# Reading a nanobody's interface with TetR

The starting design is a nanobody (VHH) set against the regulatory protein TetR from Actinomycetes. All structures and binding outcomes here are computer predictions rather than measurements.

Target sequence: MSERAGWAAGGAGGEDGGVAEPIASESPRRRGRRRAGADTRGALLEAARAEFGERGFDGATVRRIAERAGVDAAMVNHWFGGKEQLFVAALDFPIDIATILDRVLPGPPEELGARIIRTFLGVWDATGGAPLGTLIRSVASHETAAGMMREFVGTALAQRLVRPVAPDRHELRAALCGSQIIGLGMIRYVLRLEPIASAGHDEVVSATAPTLQRYLTGPLD

Starting nanobody: QLQLVETGGGLVKPGGSLRLSCVVSGFDIGLSRMAWVRQAPGKELEWVSTISGIFGYTYYEDSVRGRFTISTDNAKNTLYLQMSSLKPEDTAVYYCARELNLFSGKLVLDGPWGQGTQVTVSS

Structure prediction before any mutation:
Amino acid sequence: MSERAGWAAGGAGGEDGGVAEPIASESPRRRGRRRAGADTRGALLEAARAEFGERGFDGATVRRIAERAGVDAAMVNHWFGGKEQLFVAALDFPIDIATILDRVLPGPPEELGARIIRTFLGVWDATGGAPLGTLIRSVASHETAAGMMREFVGTALAQRLVRPVAPDRHELRAALCGSQIIGLGMIRYVLRLEPIASAGHDEVVSATAPTLQRYLTGPLD
Amino acid sequence: QLQLVETGGGLVKPGGSLRLSCVVSGFDIGLSRMAWVRQAPGKELEWVSTISGIFGYTYYEDSVRGRFTISTDNAKNTLYLQMSSLKPEDTAVYYCARELNLFSGKLVLDGPWGQGTQVTVSS
């Protein structure tokens, strides 16, 4: 399959820094993208994702984040209110989860598992795994991160992704789906365990989608 | 039929209060990062405030922090901006939009765009 929309944010050297095309497109022409003045806020957020991703919450410092962003450390308090609030912002998804669902939910329900896996791989590779990978790394040691992971499973997966297609036991099916998505994220982006870490998207989707599809719409016994 | 409709603006004296509403159709604001932005005459769009739909965290531009409160009612799919202690420099057309949190160091706002709602603060 193609990688035409497989990456939303091509790193610094990517084909398009804006993700208008790779993540959301195909629109009626009412979706205009616009910028508002706050480039320092965006620079801090990008730097924070890198620092938290490399060093975790405890290892990252406001000073180092500000240095990476090329701004005064006081700007962290100015734009976010502190290290914890910046951490939360850095863990937030790089694109809107509603936009992800707009790409995933349409189509045959029996292929939903494949669309989910391909979409998450695309987002993770495009972001270098930073937001969700950092969240996964933090779950065991930081209550805020554990809470955010629970909200992701309970809201995004259960209520918005699973409930529309699942015949029953929506919470159980969402947790099972979550175990597979988080597990894949852990293996590929956190542990970097081969052969999964370098496997092509088509191969990973082909291998994992049938299991996810069973959890979404199939019999659980 | 993605649609955003802003209301609640008006003329108010300095120190006054207004509550802006943004009714959203076609996507779930509870899964979105939603922002208020504003544009004064002859000026570029200015970011005002953002709320993370899933996680509920809020952020404010420095000049409005402590005076404005962003919130949502997910059951009505409606975003609010409670404004108090209004100043003449808050005069602008206010818009709501989705905030794209791209890994590019820049914040991008995505429609659909409504007509906005005019806030005028003058004696």
């Amino acid at each position: 399959m193609s990688e035409r929309a497989g990456w939303a944010a091509g790193g610094a050297g990517g084909e398009d820094g804006g993700v208008a095309e790779p993540i959301a497109s195909e629109s009626p022409r009412r979706r205009g993208r616009r910028r508002a003045g706050a480039d320092t806020r965006g620079a801090l957020l990008e730097a924070a994702r890198a620092e938290f991703g490399e060093r975790g919450f405890d290892g990252a410092t406001v000073r180092r984040i500000a240095e990476r962003a090329g701004v005064d450390a006081a700007m962290v308090n100015h734009w976010f209110g502190g290290k914890e609030q910046l951490f939360v912002a850095a863990l937030d998804f790089p694109i809107d989860i509603a936009t992800i669902l707009d790409r995933v939910l349409p189509g045959p329900p029996e292929e939903l598992g494949a669309r989910i896996i391909r979409t998450f791989l695309g987002v993770w590779d495009a972001t270098g795994g930073a937001p969700l990978g950092t969240l996964i790394r933090s779950v065991a040691s930081h209550e805020t991160a554990a809470g955010m992971m629970r909200e992701f499973v309970g809201t995004a997966l259960a209520q918005r992704l699973v409930r529309p297609v699942a015949p029953d036991r929506h919470e159980l099916r969402a947790a099972l789906c979550g175990s597979q998505i988080i597990g894949l994220g852990m293996i590929r982006y956190v542990l970097r365990l081969e052969p999964i870490a370098s496997a092509g998207h088509d191969e990973v989707v082909s291998a994992t989608a049938p299991t996810l599809q069973r959890y979404l719409t199939g019999p659980l016994d | 039929q993605l649609q955003l409709v802003e209301t609640g603006g008006g003329l108010v004296k300095p120190g006054g209060s207004l509550r802006l509403s943004c009714v959203v159709s076609g996507f779930d604001i509870g899964l979105s990062r939603m922002a208020w932005v504003r544009q004064a005459p002859g000026k570029e769009l200015e970011w005002v405030s953002t709320i993370s739909g899933i996680f509920g965290y809020t952020y404010y531009e420095d000049s409005v922090r402590g005076r404005f409160t962003i919130s949502t009612d997910n059951a009505k799919n409606t975003l609010y901006l409670q404004m108090s202690s209004l100043k003449p420099e808050d005069t602008a057309v206010y818009y709501c939009a989705r905030e794209l949190n791209l890994f590019s160091g820049k914040l991008v706002l995505d429609g659909p765009w409504g007509q906005g709602t005019q806030v005028t603060v003058s004696s």

Numbering is sequential along each chain, not by an antibody scheme. The binder's CDR1 loop rests on target Ile97 and Ala98, and CDR2 gathers around target Asp92. CDR3 runs along the target's Gly32–Arg34 loop and the helix bearing Arg41, while the framework meets target His78 and Trp79. This design is our current lead.

## F55R

Q: What happens when binder Phe55, in CDR2, becomes arginine?

A: Predicted binding is far weaker. The ring lies against target Asp92, Met148 and Glu151, whereas the mutant cannot be placed reliably. Despite the two acids, this patch seems to prefer a broad nonpolar face to a positive charge.

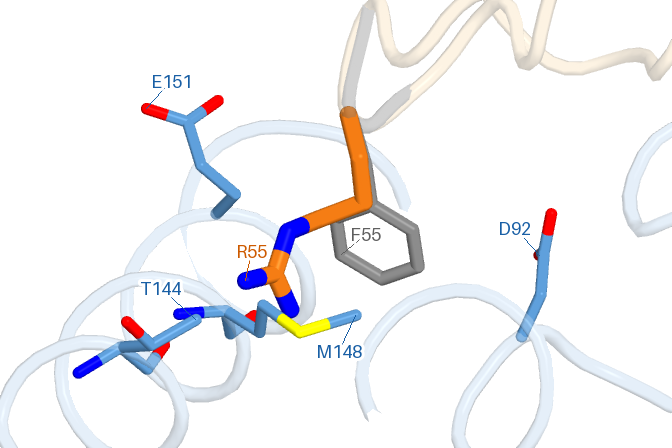
F55R overlaid on the earlier pose, with the old side chain gray, the new one orange, and target Asp92, Met148 and Glu151 blue. Each close-up shows one of several predicted models, with close polar atoms joined by dashes; the text follows the consensus of the predictions, so the two can differ.

## Y57F

Q: How does the binder fare when CDR2's Tyr57 becomes phenylalanine?

A: It is predicted to bind more weakly. Tyrosine leans on target Val88, and removing its hydroxyl leaves the pose uncertain. That contact alone does not explain the loss.

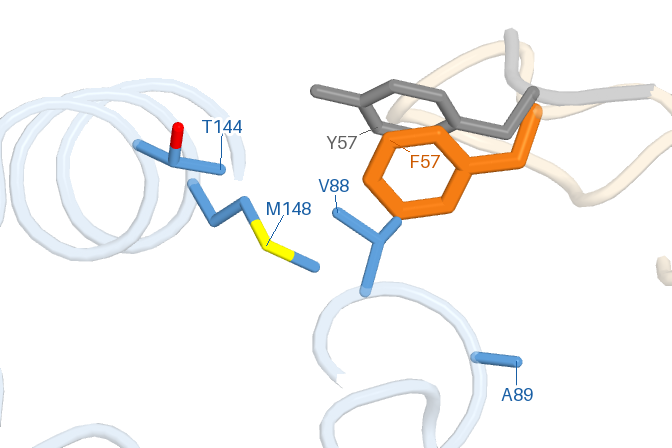
Y57F overlaid on the earlier pose, near target Val88 and Met148.

## L107I

Q: What if binder Leu107, in CDR3, becomes its isomer isoleucine?

A: Predicted binding is stronger, and this mutant becomes the current lead. Both side chains touch target Arg41 and Gly42, but the pose shifts and binder Leu100 leaves target Arg33. Branching nearer the backbone may fit this helix surface better.

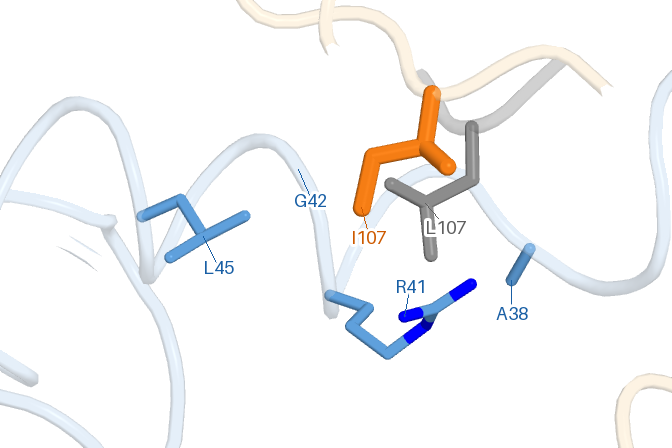
L107I beside target Arg41, Gly42 and Leu45.

## N101L

Q: What follows from swapping the binder's polar Asn101, in CDR3, for leucine?

A: The mutant is predicted to bind much more weakly. Asparagine contacts target Leu45 and Pro94, with a backbone hydrogen bond to the latter. Leucine instead meets target Arg49 in a different pose, suggesting that asparagine helps shape the loop for that bond.

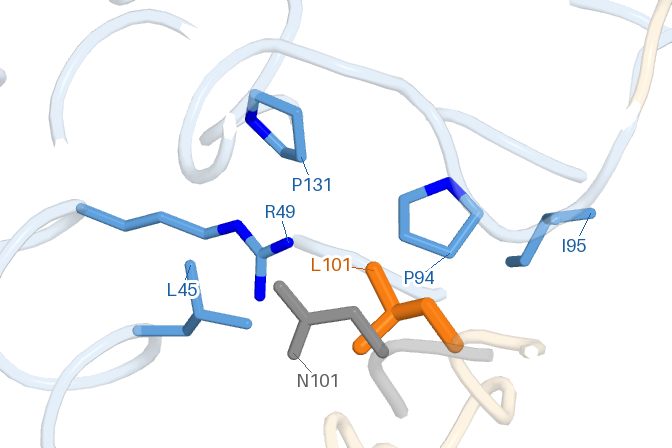
N101L with target Leu45, Arg49 and Pro94.

## N101L and I107G

Q: Suppose N101L is paired with glycine at binder position 107, also in CDR3?

A: Predicted binding is far weaker. No dependable pose replaces the one holding Asn101 on target Leu45 and Pro94, and Ile107 on target Arg41 and Gly42. N101L is costly alone, so glycine's share is unclear.

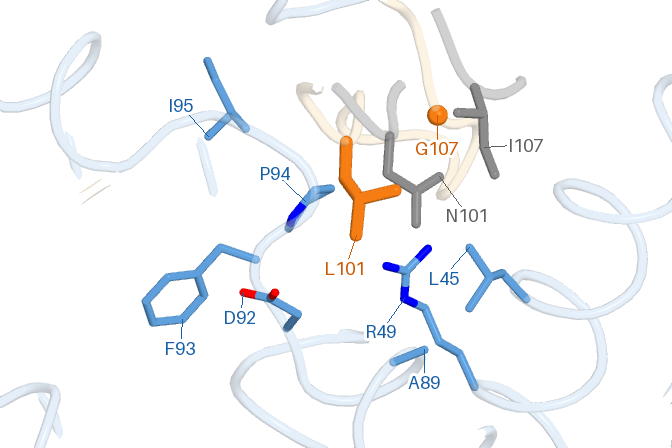
N101L and I107G overlaid on the earlier pose, with target Leu45, Arg49 and Pro94.

## S32I and F103L

Q: How about changing binder Ser32 in CDR1 to isoleucine, and Phe103 in CDR3 to leucine?

A: The pair gives much weaker predicted binding. Serine hydrogen-bonds to target Asp96, and phenylalanine covers target Pro94, Val123, Ala126 and Thr127; the mutant's placement is unresolved. Isoleucine lacks serine's hydroxyl and leucine is smaller than the ring, but neither edit can be singled out.

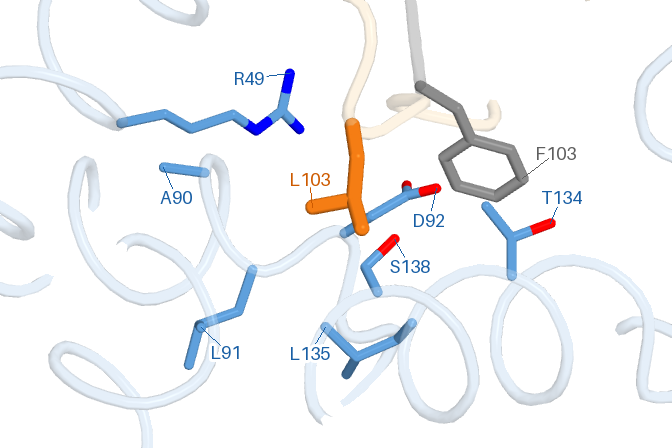
F103L with target Arg49, Leu91 and Leu135.

## Y57F and I107A

Q: What do Y57F in the binder's CDR2 and I107A in its CDR3 do together?

A: They leave predicted binding far weaker. In the current lead, Tyr57 meets target Val88 and Ile107 meets target Arg41 and Gly42; the mutant has no convincing fit. Y57F is unfavorable alone, and alanine's shorter reach may add to the cost.

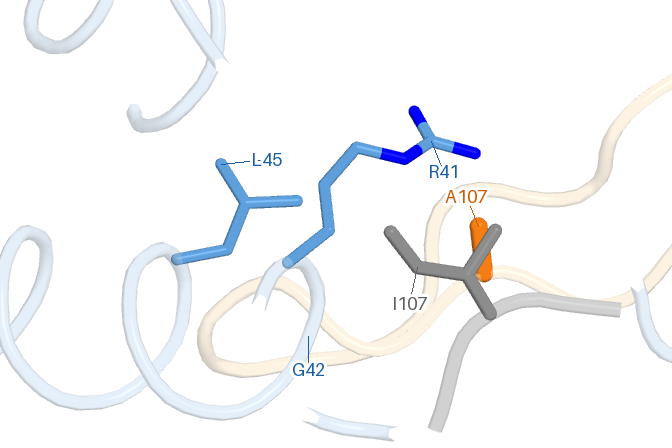
I107A overlaid on the earlier pose, by target Arg41, Gly42 and Leu45.

## I107G

Q: What if the only edit turns binder Ile107 into glycine?

A: This mutant is predicted to bind far more weakly. No side chain remains to rest on target Arg41 and Gly42, and no reliable pose emerges. Lost packing and a floppier CDR3 are both plausible causes.

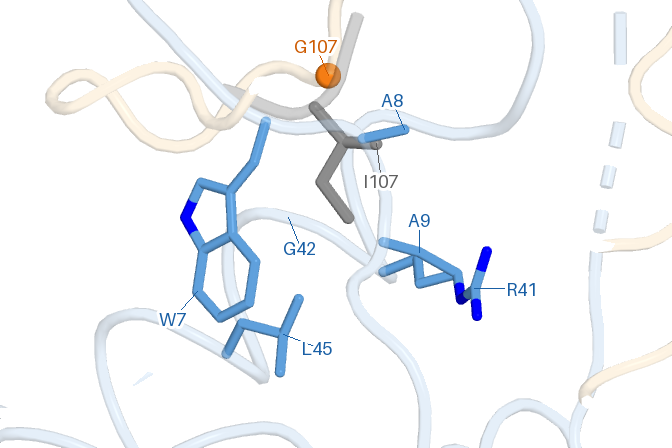
I107G with target Arg41, Gly42 and Leu45.

## T58W

Q: What does tryptophan do in place of binder Thr58, in CDR2?

A: It makes predicted binding much weaker. Neither residue touches the target steadily, yet the pose shifts. Binder Tyr57 gains packing and a hydrogen bond with target Asp92, and binder Tyr59 reaches target Phe80. Meanwhile, binder Ile54, Phe55 and Asn101 lose their packing against target Ile97, Glu151 and Pro94, respectively. The added bulk probably disturbs the interface indirectly.

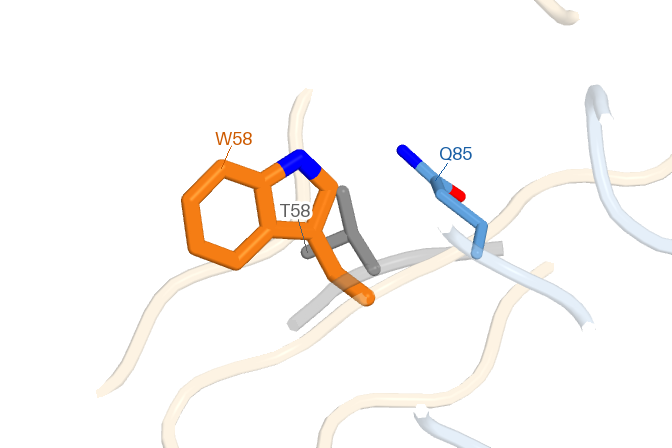
T58W with target Gln85.

## F55V

Q: How does valine compare with phenylalanine at binder position 55?

A: Predicted binding is far weaker with valine. The ring's fit against target Asp92, Met148 and Glu151 gives way to an uncertain pose. Taken with F55R, this suggests that size and flatness matter as well as nonpolar character.

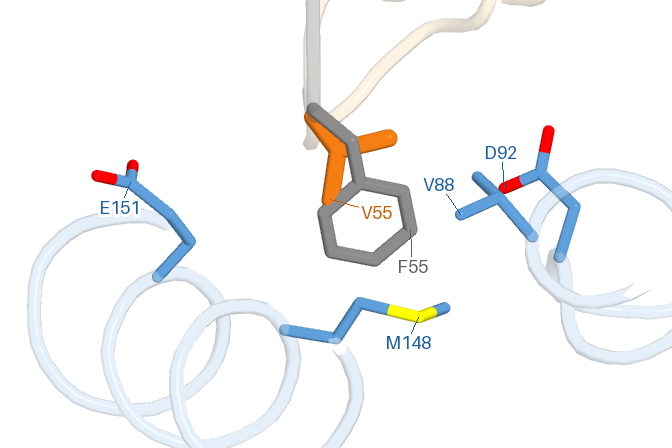
F55V with target Asp92, Met148 and Glu151.

## N101R

Q: What happens when binder Asn101 becomes arginine?

A: The nanobody is predicted to bind much more weakly. Asparagine sits by target Leu45 and Pro94, whereas the arginine mutant finds no trustworthy arrangement. Since leucine also fares poorly, the site may need something both compact and polar.

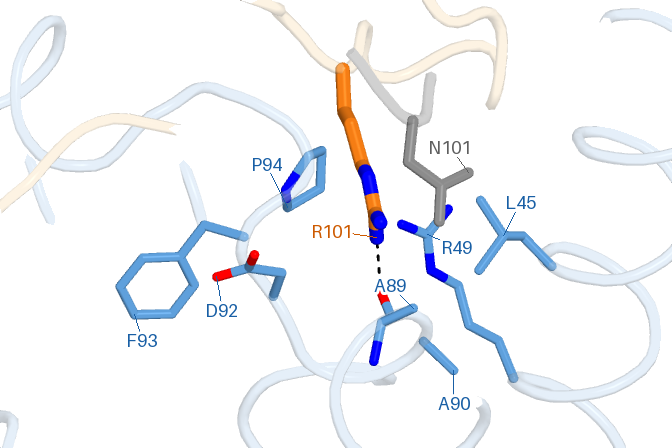
N101R with target Leu45, Arg49 and Pro94.

## V108I

Q: What comes of lengthening binder Val108, in CDR3, to isoleucine?

A: The mutant is predicted to bind more tightly, so V108I joins L107I in the current lead. Valine only grazes target Arg33, Arg34 and Arg35, while isoleucine settles against Arg33. Its extra carbon may reach the nonpolar stem of that arginine. Elsewhere, binder Ile54 gains contact with target Phe152.

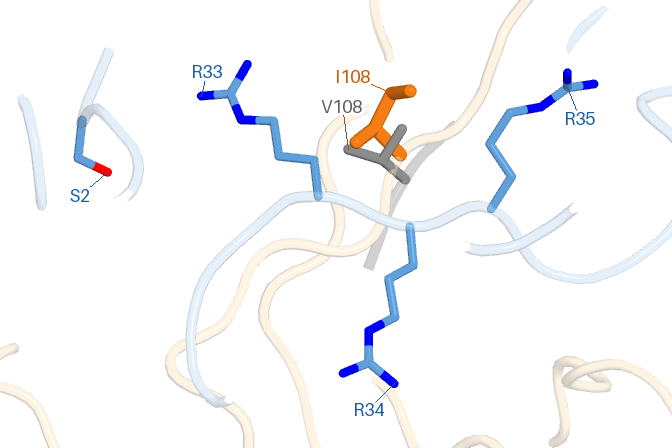
V108I beside target Arg33, Arg34 and Arg35.

## I107A

Q: With Ile108 in place, what if binder Ile107 becomes alanine?

A: Predicted binding is far weaker. Isoleucine now spans target Arg41, Gly42 and Leu45, and the alanine mutant cannot be positioned with confidence. A lone methyl group seems too small to cover this surface.

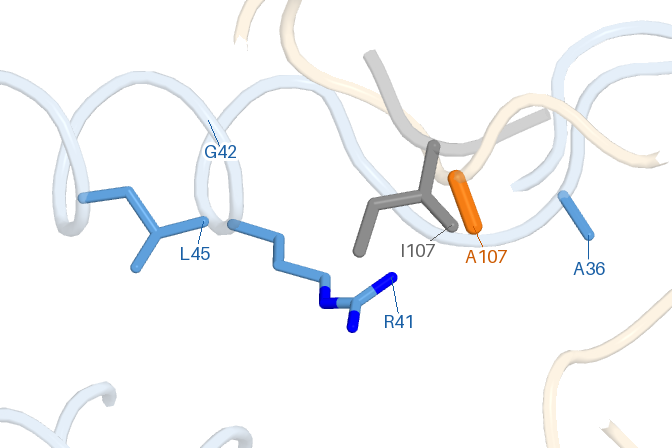
I107A with target Arg41, Gly42 and Leu45.

## F103V and S104R

Q: What if binder Phe103 becomes valine and its CDR3 neighbor Ser104 becomes arginine?

A: Predicted binding is stronger, and both edits enter the current lead. Phenylalanine touches target Pro94, Thr127 and Pro131, while valine keeps only Thr127. Arginine, like serine, just brushes target Glu46, and binder Trp113 loses contact with target Arg31. Attraction to Glu46 might help, but the contacts do not explain the gain, and neither edit is tested alone.

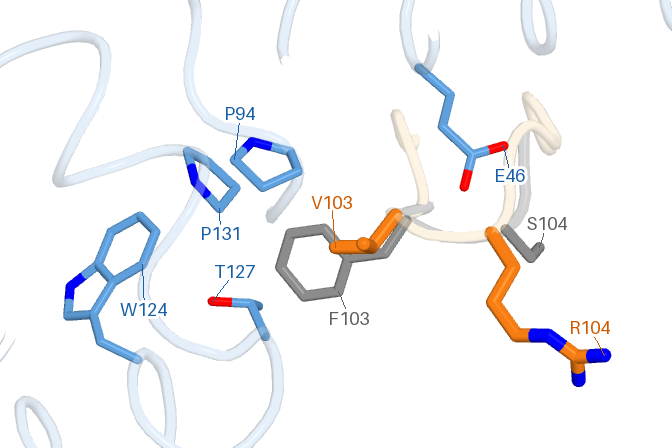
F103V and S104R with target Glu46, Pro94 and Thr127.

## The resulting design

The best design of the series carries F103V, S104R, L107I and V108I. It has a confidently modelled interface and is predicted to bind far more tightly than the start.

Final nanobody: QLQLVETGGGLVKPGGSLRLSCVVSGFDIGLSRMAWVRQAPGKELEWVSTISGIFGYTYYEDSVRGRFTISTDNAKNTLYLQMSSLKPEDTAVYYCARELNLVRGKIILDGPWGQGTQVTVSS

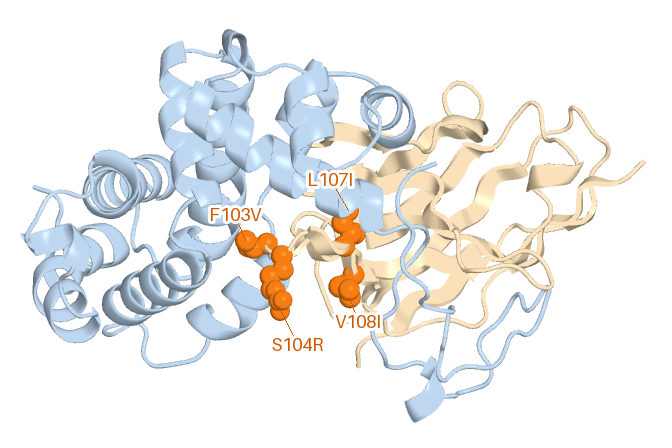
The whole final complex, with the target pale blue, the binder pale orange, and side chains that differ from the start as orange spheres.

## What TetR wants from a binder

In the binder's CDR3, the predictions favor isoleucine at 107, against target Arg41, Gly42 and Leu45, and at 108, against target Arg33 and Arg35. They prefer compact, polar Asn101 beside target Pro94, and support binder Val103 and Arg104 as a pair. In CDR2, they favor aromatic rings: Phe55 near target Met148, and Tyr57, hydroxyl included, on target Val88.

Polar contacts also run through the modelled interface, though none is tested in isolation. Binder Asp28, Arg33, Arg98, Glu99 and Asp110 form salt bridges with target Arg160, Asp92, Asp96, Arg41 and Arg33, respectively, and CDR3's backbone pairs with target Gly32 and Arg34.

The predictions argue against shrinking binder position 107 to alanine or glycine, putting valine or arginine at 55, or leucine or arginine at 101. They also disfavor S32I combined with F103L, and bulky tryptophan at 58, even though that position makes no steady contact with the target.